# A nanobody against an Acidilobus Gar1-like protein

The starting nanobody sat against a largely hydrophobic patch of β-strands on its target, a Gar1-like small nucleolar ribonucleoprotein from Acidilobus. All structures and binding outcomes described here came from computation, and none was measured.

Target sequence: MEGGAREVLRIGKVSGIVNGLAVVRADIDVRKFRQGSPVINPDRRLVGSAADIIGNVNSPYLLVKLSPGASVKEGDELFLIFSPPRRRSHHRRR

Starting nanobody: QVQLQESGGGLVQPGGSLRLSCAASGTISDVFLDGWYRQAPGKERELVASILTPESIKYAESVEGRFTISRDNVKNTLYLQMNSLKPEDTAMYYCRDIFHGSWGQGTQVTVSS

Predicted structure:
Amino acid sequence: MEGGAREVLRIGKVSGIVNGLAVVRADIDVRKFRQGSPVINPDRRLVGSAADIIGNVNSPYLLVKLSPGASVKEGDELFLIFSPPRRRSHHRRR
Amino acid sequence: QVQLQESGGGLVQPGGSLRLSCAASGTISDVFLDGWYRQAPGKERELVASILTPESIKYAESVEGRFTISRDNVKNTLYLQMNSLKPEDTAMYYCRDIFHGSWGQGTQVTVSS
Repeated sequence: MEGGAREVLRIGKVSGIVNGLAVVRADIDVRKFRQGSPVINPDRRLVGSAADIIGNVNSPYLLVKLSPGASVKEGDELFLIFSPPRRRSHHRRR
Repeated sequence: QVQLQESGGGLVQPGGSLRLSCAASGTISDVFLDGWYRQAPGKERELVASILTPESIKYAESVEGRFTISRDNVKNTLYLQMNSLKPEDTAMYYCRDIFHGSWGQGTQVTVSS
């Protein structure tokens, strides 16, 4: 268990789904992207994980690898669970 | 509002080949052409081939081995090379910009003797 407090960040709405990947117009700071970060729906149920960011810095889109059986459609709001990186262990403060 | 232009369709005999193109407007810099779709009369639109990333290319089972999707990012153009065409490939073929959910008007492919 490392890092700072977890954050639930609203990514944005699903713009399309293809090949088990949801494409989400991202309204988040791209520096908070971590490959593998959990992605949840408004009911706080896991629907997948962050796979990649595409597009450009002014219009980023998050690719979400959907979990098997996840019920996600265009227009759905999705949320990212972000854990900030921690300082190196010998620099850590209490 | 995204301007997509499909081309390359036509009438072809079984076993023939066609190459489809989809050009996106150069005035919209955040367009992402994700794949080719088709719709035959009386049927729902179906995915034919997708290319979301170089590692994420997938084909419908019915076309695998016969069709090849590619994208030219310099020309902002999506291609579909269709070989060994069959009558069941007859449909209107569409490209999509998955960022905006926009479709082109389609290009007709008709395979008949």

Residues are numbered sequentially along each chain, not by an antibody scheme. In CDR3, the nanobody's Ile98 and Phe99 lay on the strands, while Arg96 paired with the target's Glu74. Leu52 of CDR2 and Leu47 of the framework met the target's Val18. Nearby, the nanobody's Lys58 rested on target Asn19, and Phe32 of CDR1 on target Ile54. Each mutant was made from, and compared with, the baseline: the best design up to that point, initially this one.

## CDR3 and its flanking loops

The first mutant carried Ile98→Val. The isoleucine had lain against the target's Gly16, Val18 and Val23, with its backbone hydrogen-bonded to Ser15. This mutant underperformed badly in silico, and no reliable binding pose emerged. Valine keeps the β-branch but is one carbon shorter, so the site probably needed the full reach and shape of isoleucine.

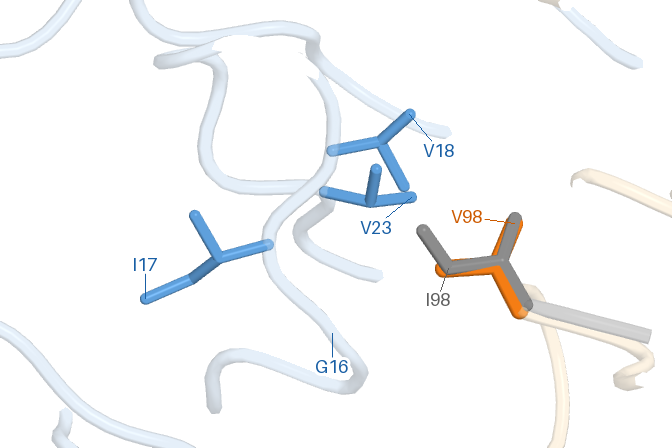
Ile98→Val beside target Gly16, Ile17, Val18 and Val23, with the old side chain gray, the new one orange and target residues blue. Dashes in these pictures mark polar contacts in a single prediction; the text goes by what most predictions agree on, which may be fewer bonds.

Next came Ser29→Phe + Arg96→Tyr + Phe99→Trp. Ser29 had grazed the target's Asn56, Arg96 had made the salt bridge to Glu74, and Phe99 had covered Val23, Ile54, Gly55 and Tyr61. The combination was predicted to diminish binding sharply, leaving the complex poorly defined. Tyrosine cannot supply the positive charge and tryptophan may have crowded the phenylalanine's site, but their effects could not be separated.

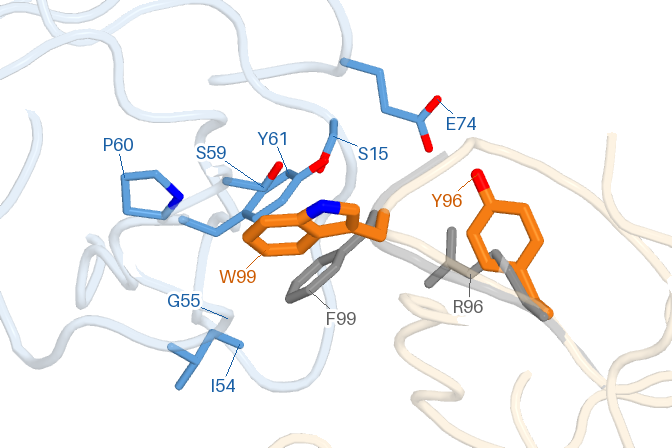
Phe99→Trp and Arg96→Tyr, overlaid on the baseline pose, near target Ile54, Gly55, Tyr61 and Glu74.

In Ser56→Lys + Lys58→Arg + Arg96→Lys, every new side chain was basic. Ser56 had lightly touched the target's Asn19 and Leu21, Lys58 had leaned on Asn19, and Arg96 had paired with Glu74. The mutant fell far below the baseline in silico and had no dependable pose. Lysine at 96 retains the charge but lacks arginine's reach and flat guanidinium group. That may have mattered, although either CDR2 substitution could also have been responsible.

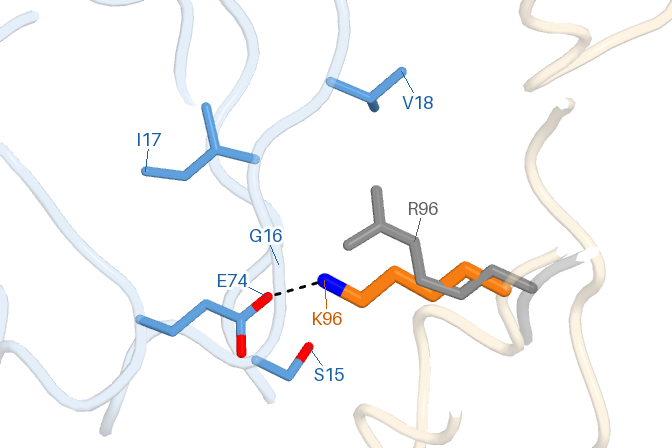
Arg96→Lys with target Ser15, Gly16, Ile17, Val18 and Glu74.

Phe32→Trp + Ile98→Tyr + Phe99→Leu reshaped the hydrophobic face. Phe32 and Phe99 had shared the target's Ile54, and Ile98 had occupied the surface beside Val18 and Val23. Predicted binding dropped steeply, with no convincing placement of the nanobody. All three replacements can pack on nonpolar surfaces, which suggested that hydrophobicity was not enough without the right shape.

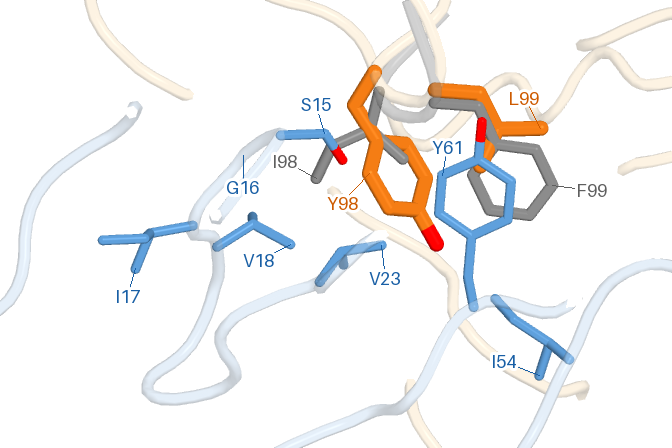
Ile98→Tyr and Phe99→Leu, overlaid on the baseline pose, among target Gly16, Val18, Val23, Ile54 and Tyr61.

## Around the target's Leu63 and Val23

Thr53→Asp altered a CDR2 residue that had only brushed the target's Leu63. It left predicted binding essentially unchanged, and the baseline stayed. Asp53 made no persistent target contact. Elsewhere, the nanobody's Ser50 gained a hydrogen bond to Asn19 and its Phe99 backbone gained one to Ser15, while Leu52 lost its contact with Leu63. Position 53 seemed peripheral enough to accept a charge, and the other shifts may have offset each other.

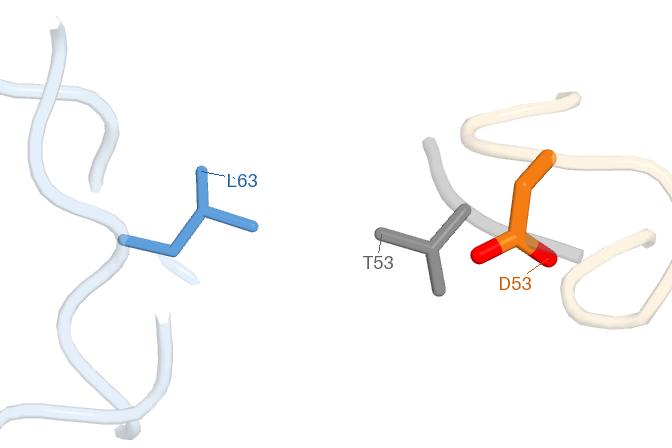
Thr53→Asp next to target Leu63.

Ile98→Leu put an isomer in place of the side chain lying on the target's Gly16, Val18 and Val23. In silico it underperformed by a wide margin, and the pose became uncertain. Leucine has the same volume but branches one carbon farther from the backbone. Together with the valine result, this implied that both length and branching mattered.

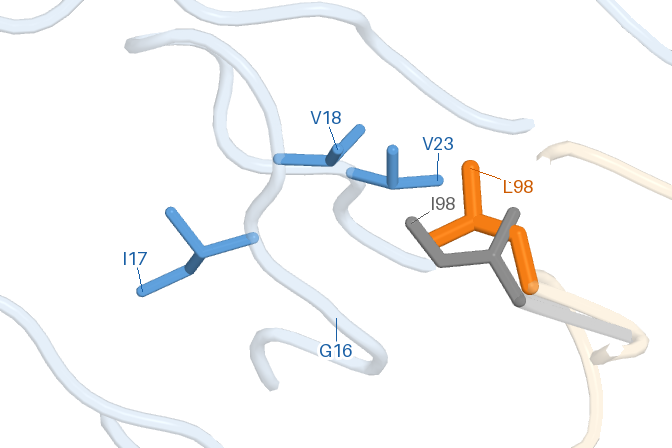
Ile98→Leu, overlaid on the baseline pose, against target Gly16, Ile17, Val18 and Val23.

Asp30→Glu + Leu52→Tyr + Ser56→Thr followed. Leu52 had nestled among the target's Val18, Leu21, Val23 and Leu63. Asp30 had skimmed Asn56, Ser59 and Tyr61, and Ser56 had skimmed Asn19 and Leu21. A large loss of binding was predicted, without a trustworthy pose. A rigid phenol ring could have been awkward in that aliphatic cluster, though this mutant did not isolate it.

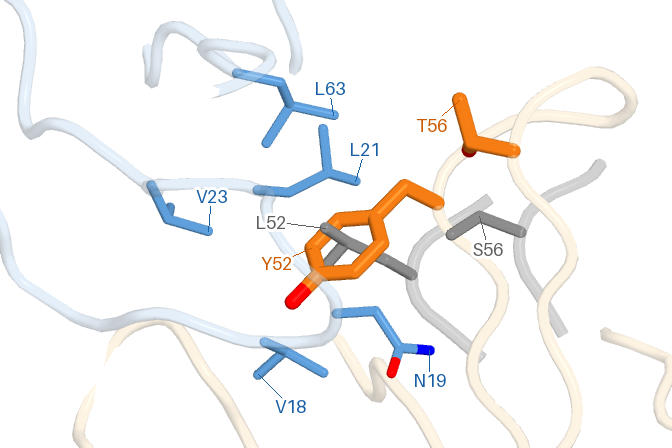
Leu52→Tyr and Ser56→Thr near target Val18, Asn19, Leu21, Val23 and Leu63.

## The polar contacts at Glu74 and Ser59

Arg96→Pro replaced only the partner of the target's Glu74. It was predicted to diminish binding severely, and the nanobody found no well-defined position. The result fitted a need for the salt bridge, as arginine had also been missing from the mutants with tyrosine or lysine here. Proline restricts the backbone too, however, and may have distorted the base of CDR3.

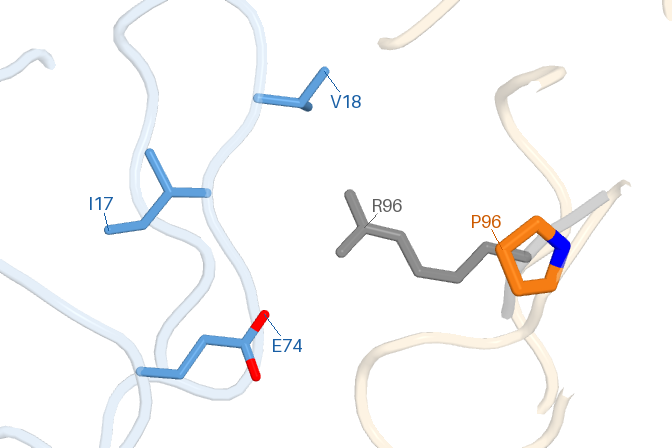
Arg96→Pro, overlaid on the baseline pose, with target Ile17, Val18 and Glu74.

Asp30→Gly removed a CDR1 side chain that had made only glancing contact with the target's Asn56, Ser59 and Tyr61. The mutant underperformed heavily in silico and yielded no credible pose. Such light contacts did not explain so large an effect. The aspartate may have helped organize CDR1, or glycine may have made the loop too flexible.

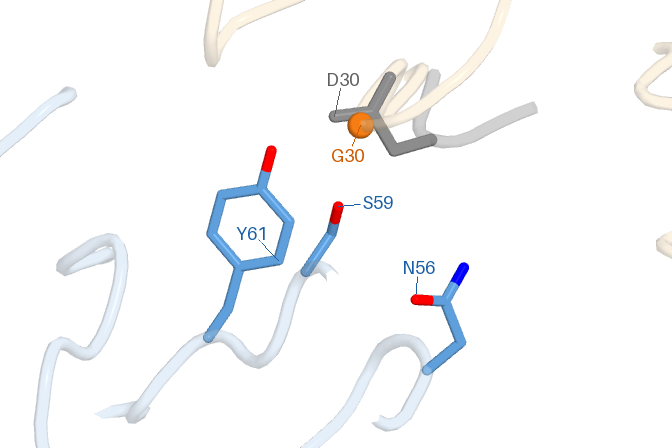
Asp30→Gly near target Asn56, Ser59 and Tyr61.

## On either side of the target's Val18

Ser50→Thr + Leu52→Trp + Ile98→Ala changed residues surrounding the target's Val18. Leu52 and Ile98 had both packed against it and Val23, while Ser50 had just reached Val18 and Asn19. Computed binding was far weaker, and the binding mode was unresolved. Alanine trims position 98 even more than valine did, which could have sufficed; the bulk of tryptophan may have added to the problem.

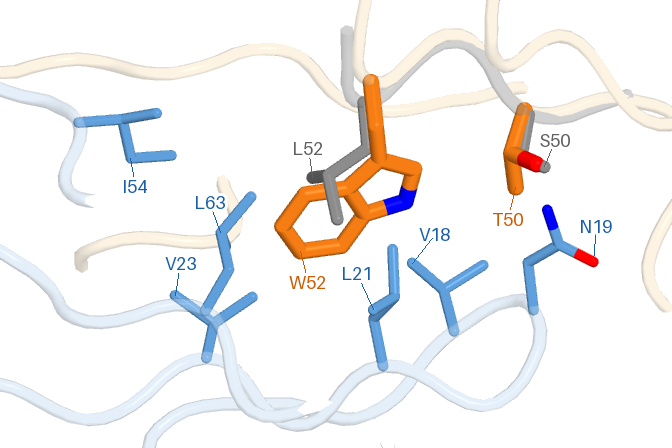
Leu52→Trp and Ser50→Thr, overlaid on the baseline pose, around target Val18, Asn19, Leu21, Val23 and Leu63.

Another mutant combined Asp30→Ile + Ile98→Val + His100→Tyr. Asp30 had bordered the target's Ser59, Ile98 had sat on Gly16, Val18 and Val23, and His100 had grazed Arg25. This set also underperformed greatly in silico, with no reliable pose. Valine at 98 had done that by itself, so little could be learned about the other two substitutions except that they did not rescue it.

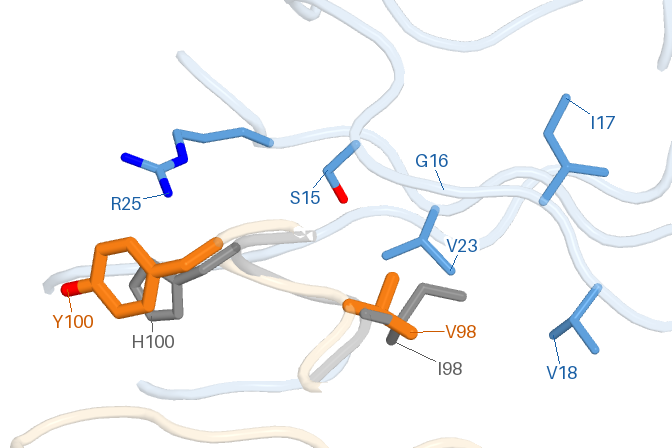
Ile98→Val and His100→Tyr, overlaid on the baseline pose, near target Gly16, Val18, Val23 and Arg25.

Ile98→Thr placed a small, β-branched, polar residue where isoleucine had covered the target's Gly16, Val18 and Val23. The prediction was for much poorer binding, and the docking was again ill-defined. Threonine shares valine's short reach and would bring a hydroxyl onto a nonpolar surface, probably compounding the poor fit.

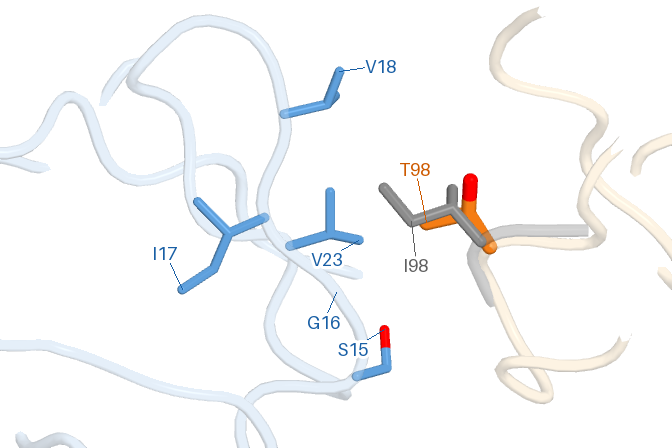
Ile98→Thr, overlaid on the baseline pose, beside target Ser15, Gly16, Val18 and Val23.

Ser50→Phe enlarged a residue that had sat just within reach of the target's Val18 and Asn19. It was predicted to diminish binding drastically, and no clear pose survived. There was probably too little room for a ring. Phenylalanine also lacks the hydroxyl that could hydrogen-bond to Asn19.

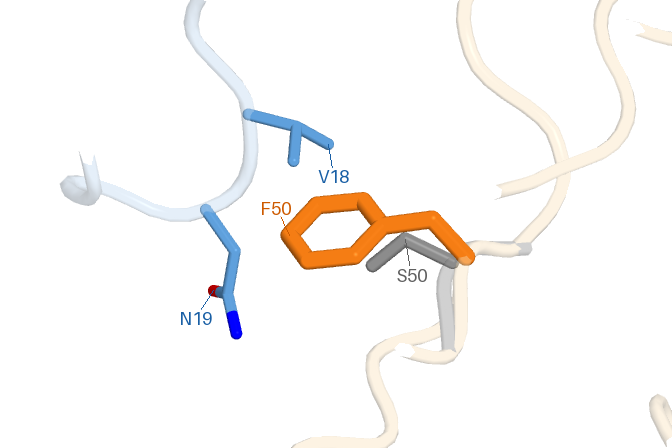
Ser50→Phe, overlaid on the baseline pose, facing target Val18 and Asn19.

## The rim and the neighboring hydrophobic surface

Phe32→Asn + Ser56→Asn + His100→Tyr changed one residue in each CDR. Phe32 had rested on the target's Ile54, Ser56 had brushed Asn19 and Leu21, and His100 had brushed Arg25. This mutant clearly outperformed the baseline in silico and replaced it, carrying all three substitutions forward.

Asn32 only grazed Ile54, Asn56 had no lasting target contact, and Tyr100 still touched Arg25 lightly. The gains lay elsewhere: the nanobody's Ser50 hydrogen-bonded to Asn19, its Phe99 backbone hydrogen-bonded to Ser15, and Ile98 extended its packing to Ile17. The changes may have let the central residues settle better, but no single substitution could be credited. Both hydrogen bonds had also appeared with Thr53→Asp without a net benefit, so they were an incomplete explanation.

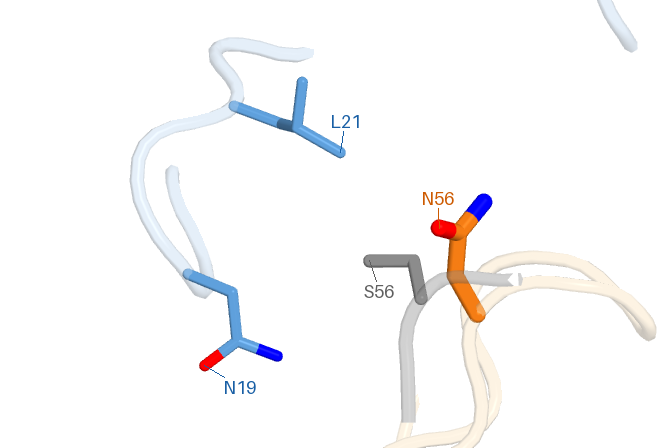
Ser56→Asn near target Asn19 and Leu21.

Thr53→Phe + Ile98→Glu + Tyr100→Ser was made on this new baseline. Thr53 and Tyr100 had been in marginal contact with the target's Leu63 and Arg25, respectively, whereas Ile98 had spanned Gly16, Ile17, Val18 and Val23. Modelled binding deteriorated sharply, and the pose could not be trusted. Burying a carboxylate on that nonpolar surface was the likeliest cause, though it was not tested alone.

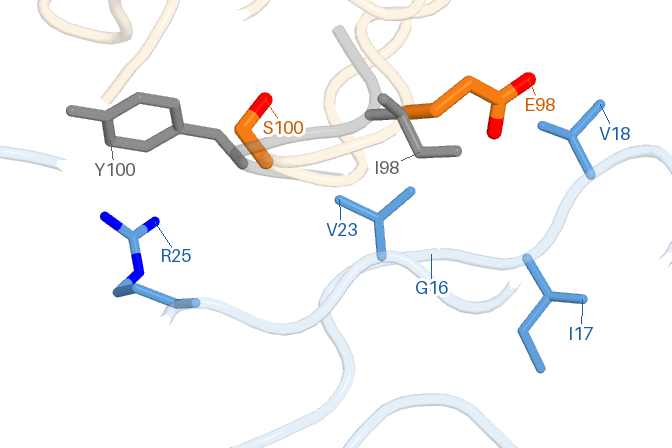
Ile98→Glu and Tyr100→Ser, overlaid on the baseline pose, with target Gly16, Ile17, Val18, Val23 and Arg25.

Tyr100→His restored the original residue where tyrosine had skimmed the target's Arg25. The reversion was predicted to boost binding substantially and became the baseline, with both asparagines retained. His100 now lightly touched the target's Tyr61, a change too small to explain the gain. The smaller ring may have suited the CDR3 conformation better. The comparison did show that the asparagine pair needed no help from tyrosine.

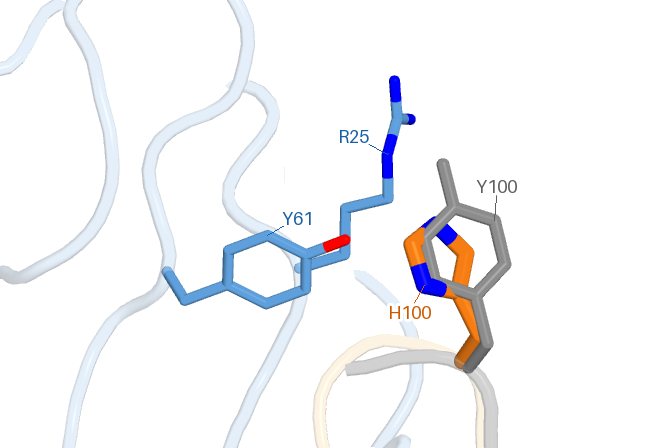
Tyr100→His with target Arg25 and Tyr61.

Leu52→Tyr was then tried alone, replacing the leucine seated among the target's Val18, Leu21, Val23 and Leu63. It underperformed markedly in silico and was not kept. Tyr52 still packed against Val18, Leu21 and Leu63 but no longer reached Val23, and the nanobody's Leu47 lost its contact with Val18. The ring apparently fitted less snugly and disturbed neighboring packing, consistent with the earlier mutants bearing tyrosine or tryptophan here.

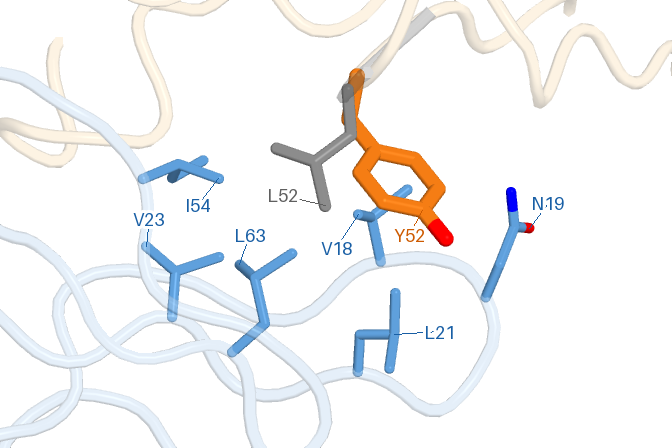
Leu52→Tyr among target Val18, Leu21, Val23 and Leu63.

## The interface as a whole

The best design was the Tyr100→His revertant, which differed from the start only by Phe32→Asn + Ser56→Asn. It far outperformed the starting nanobody in silico, with a confidently modelled interface.

Final nanobody: QVQLQESGGGLVQPGGSLRLSCAASGTISDVNLDGWYRQAPGKERELVASILTPENIKYAESVEGRFTISRDNVKNTLYLQMNSLKPEDTAMYYCRDIFHGSWGQGTQVTVSS

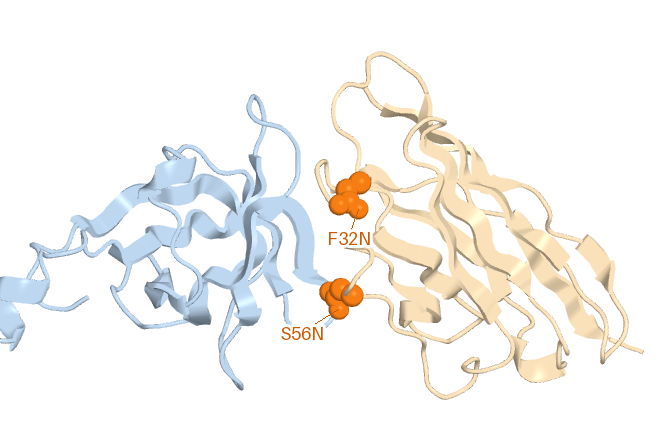
The final complex, with the target pale blue, the nanobody pale orange and side chains that differ from the start as orange spheres.

The predictions favored a closely fitted hydrophobic center. The nanobody needed isoleucine at 98 over the target's Gly16, Val18 and Val23, where even valine and leucine fared poorly. Leucine suited position 52, in the cluster formed by Val18, Leu21, Val23 and Leu63, with framework Leu47 alongside on Val18. Phe99 covered Val23, Ile54, Gly55 and Tyr61, although it was only ever replaced in combinations. The backbones of both Ile98 and Phe99 hydrogen-bonded to the target's Ser15.

Around this center, the models favored specific polar partners. The nanobody's Arg96 formed the salt bridge with Glu74 and a hydrogen bond to the Ile17 backbone. Asp30 hydrogen-bonded to Ser59, and the small Ser50 to Asn19, against which Lys58 also lay. At the rim, histidine was preferred to tyrosine at 100, and asparagines at 32 and 56 helped as a pair, their separate contributions unknown.

The predictions argued against any of the tested replacements for Ile98, aromatic bulk at 50 or 52, glycine at 30 and proline at 96. Light contact was no guarantee that a position could be changed freely.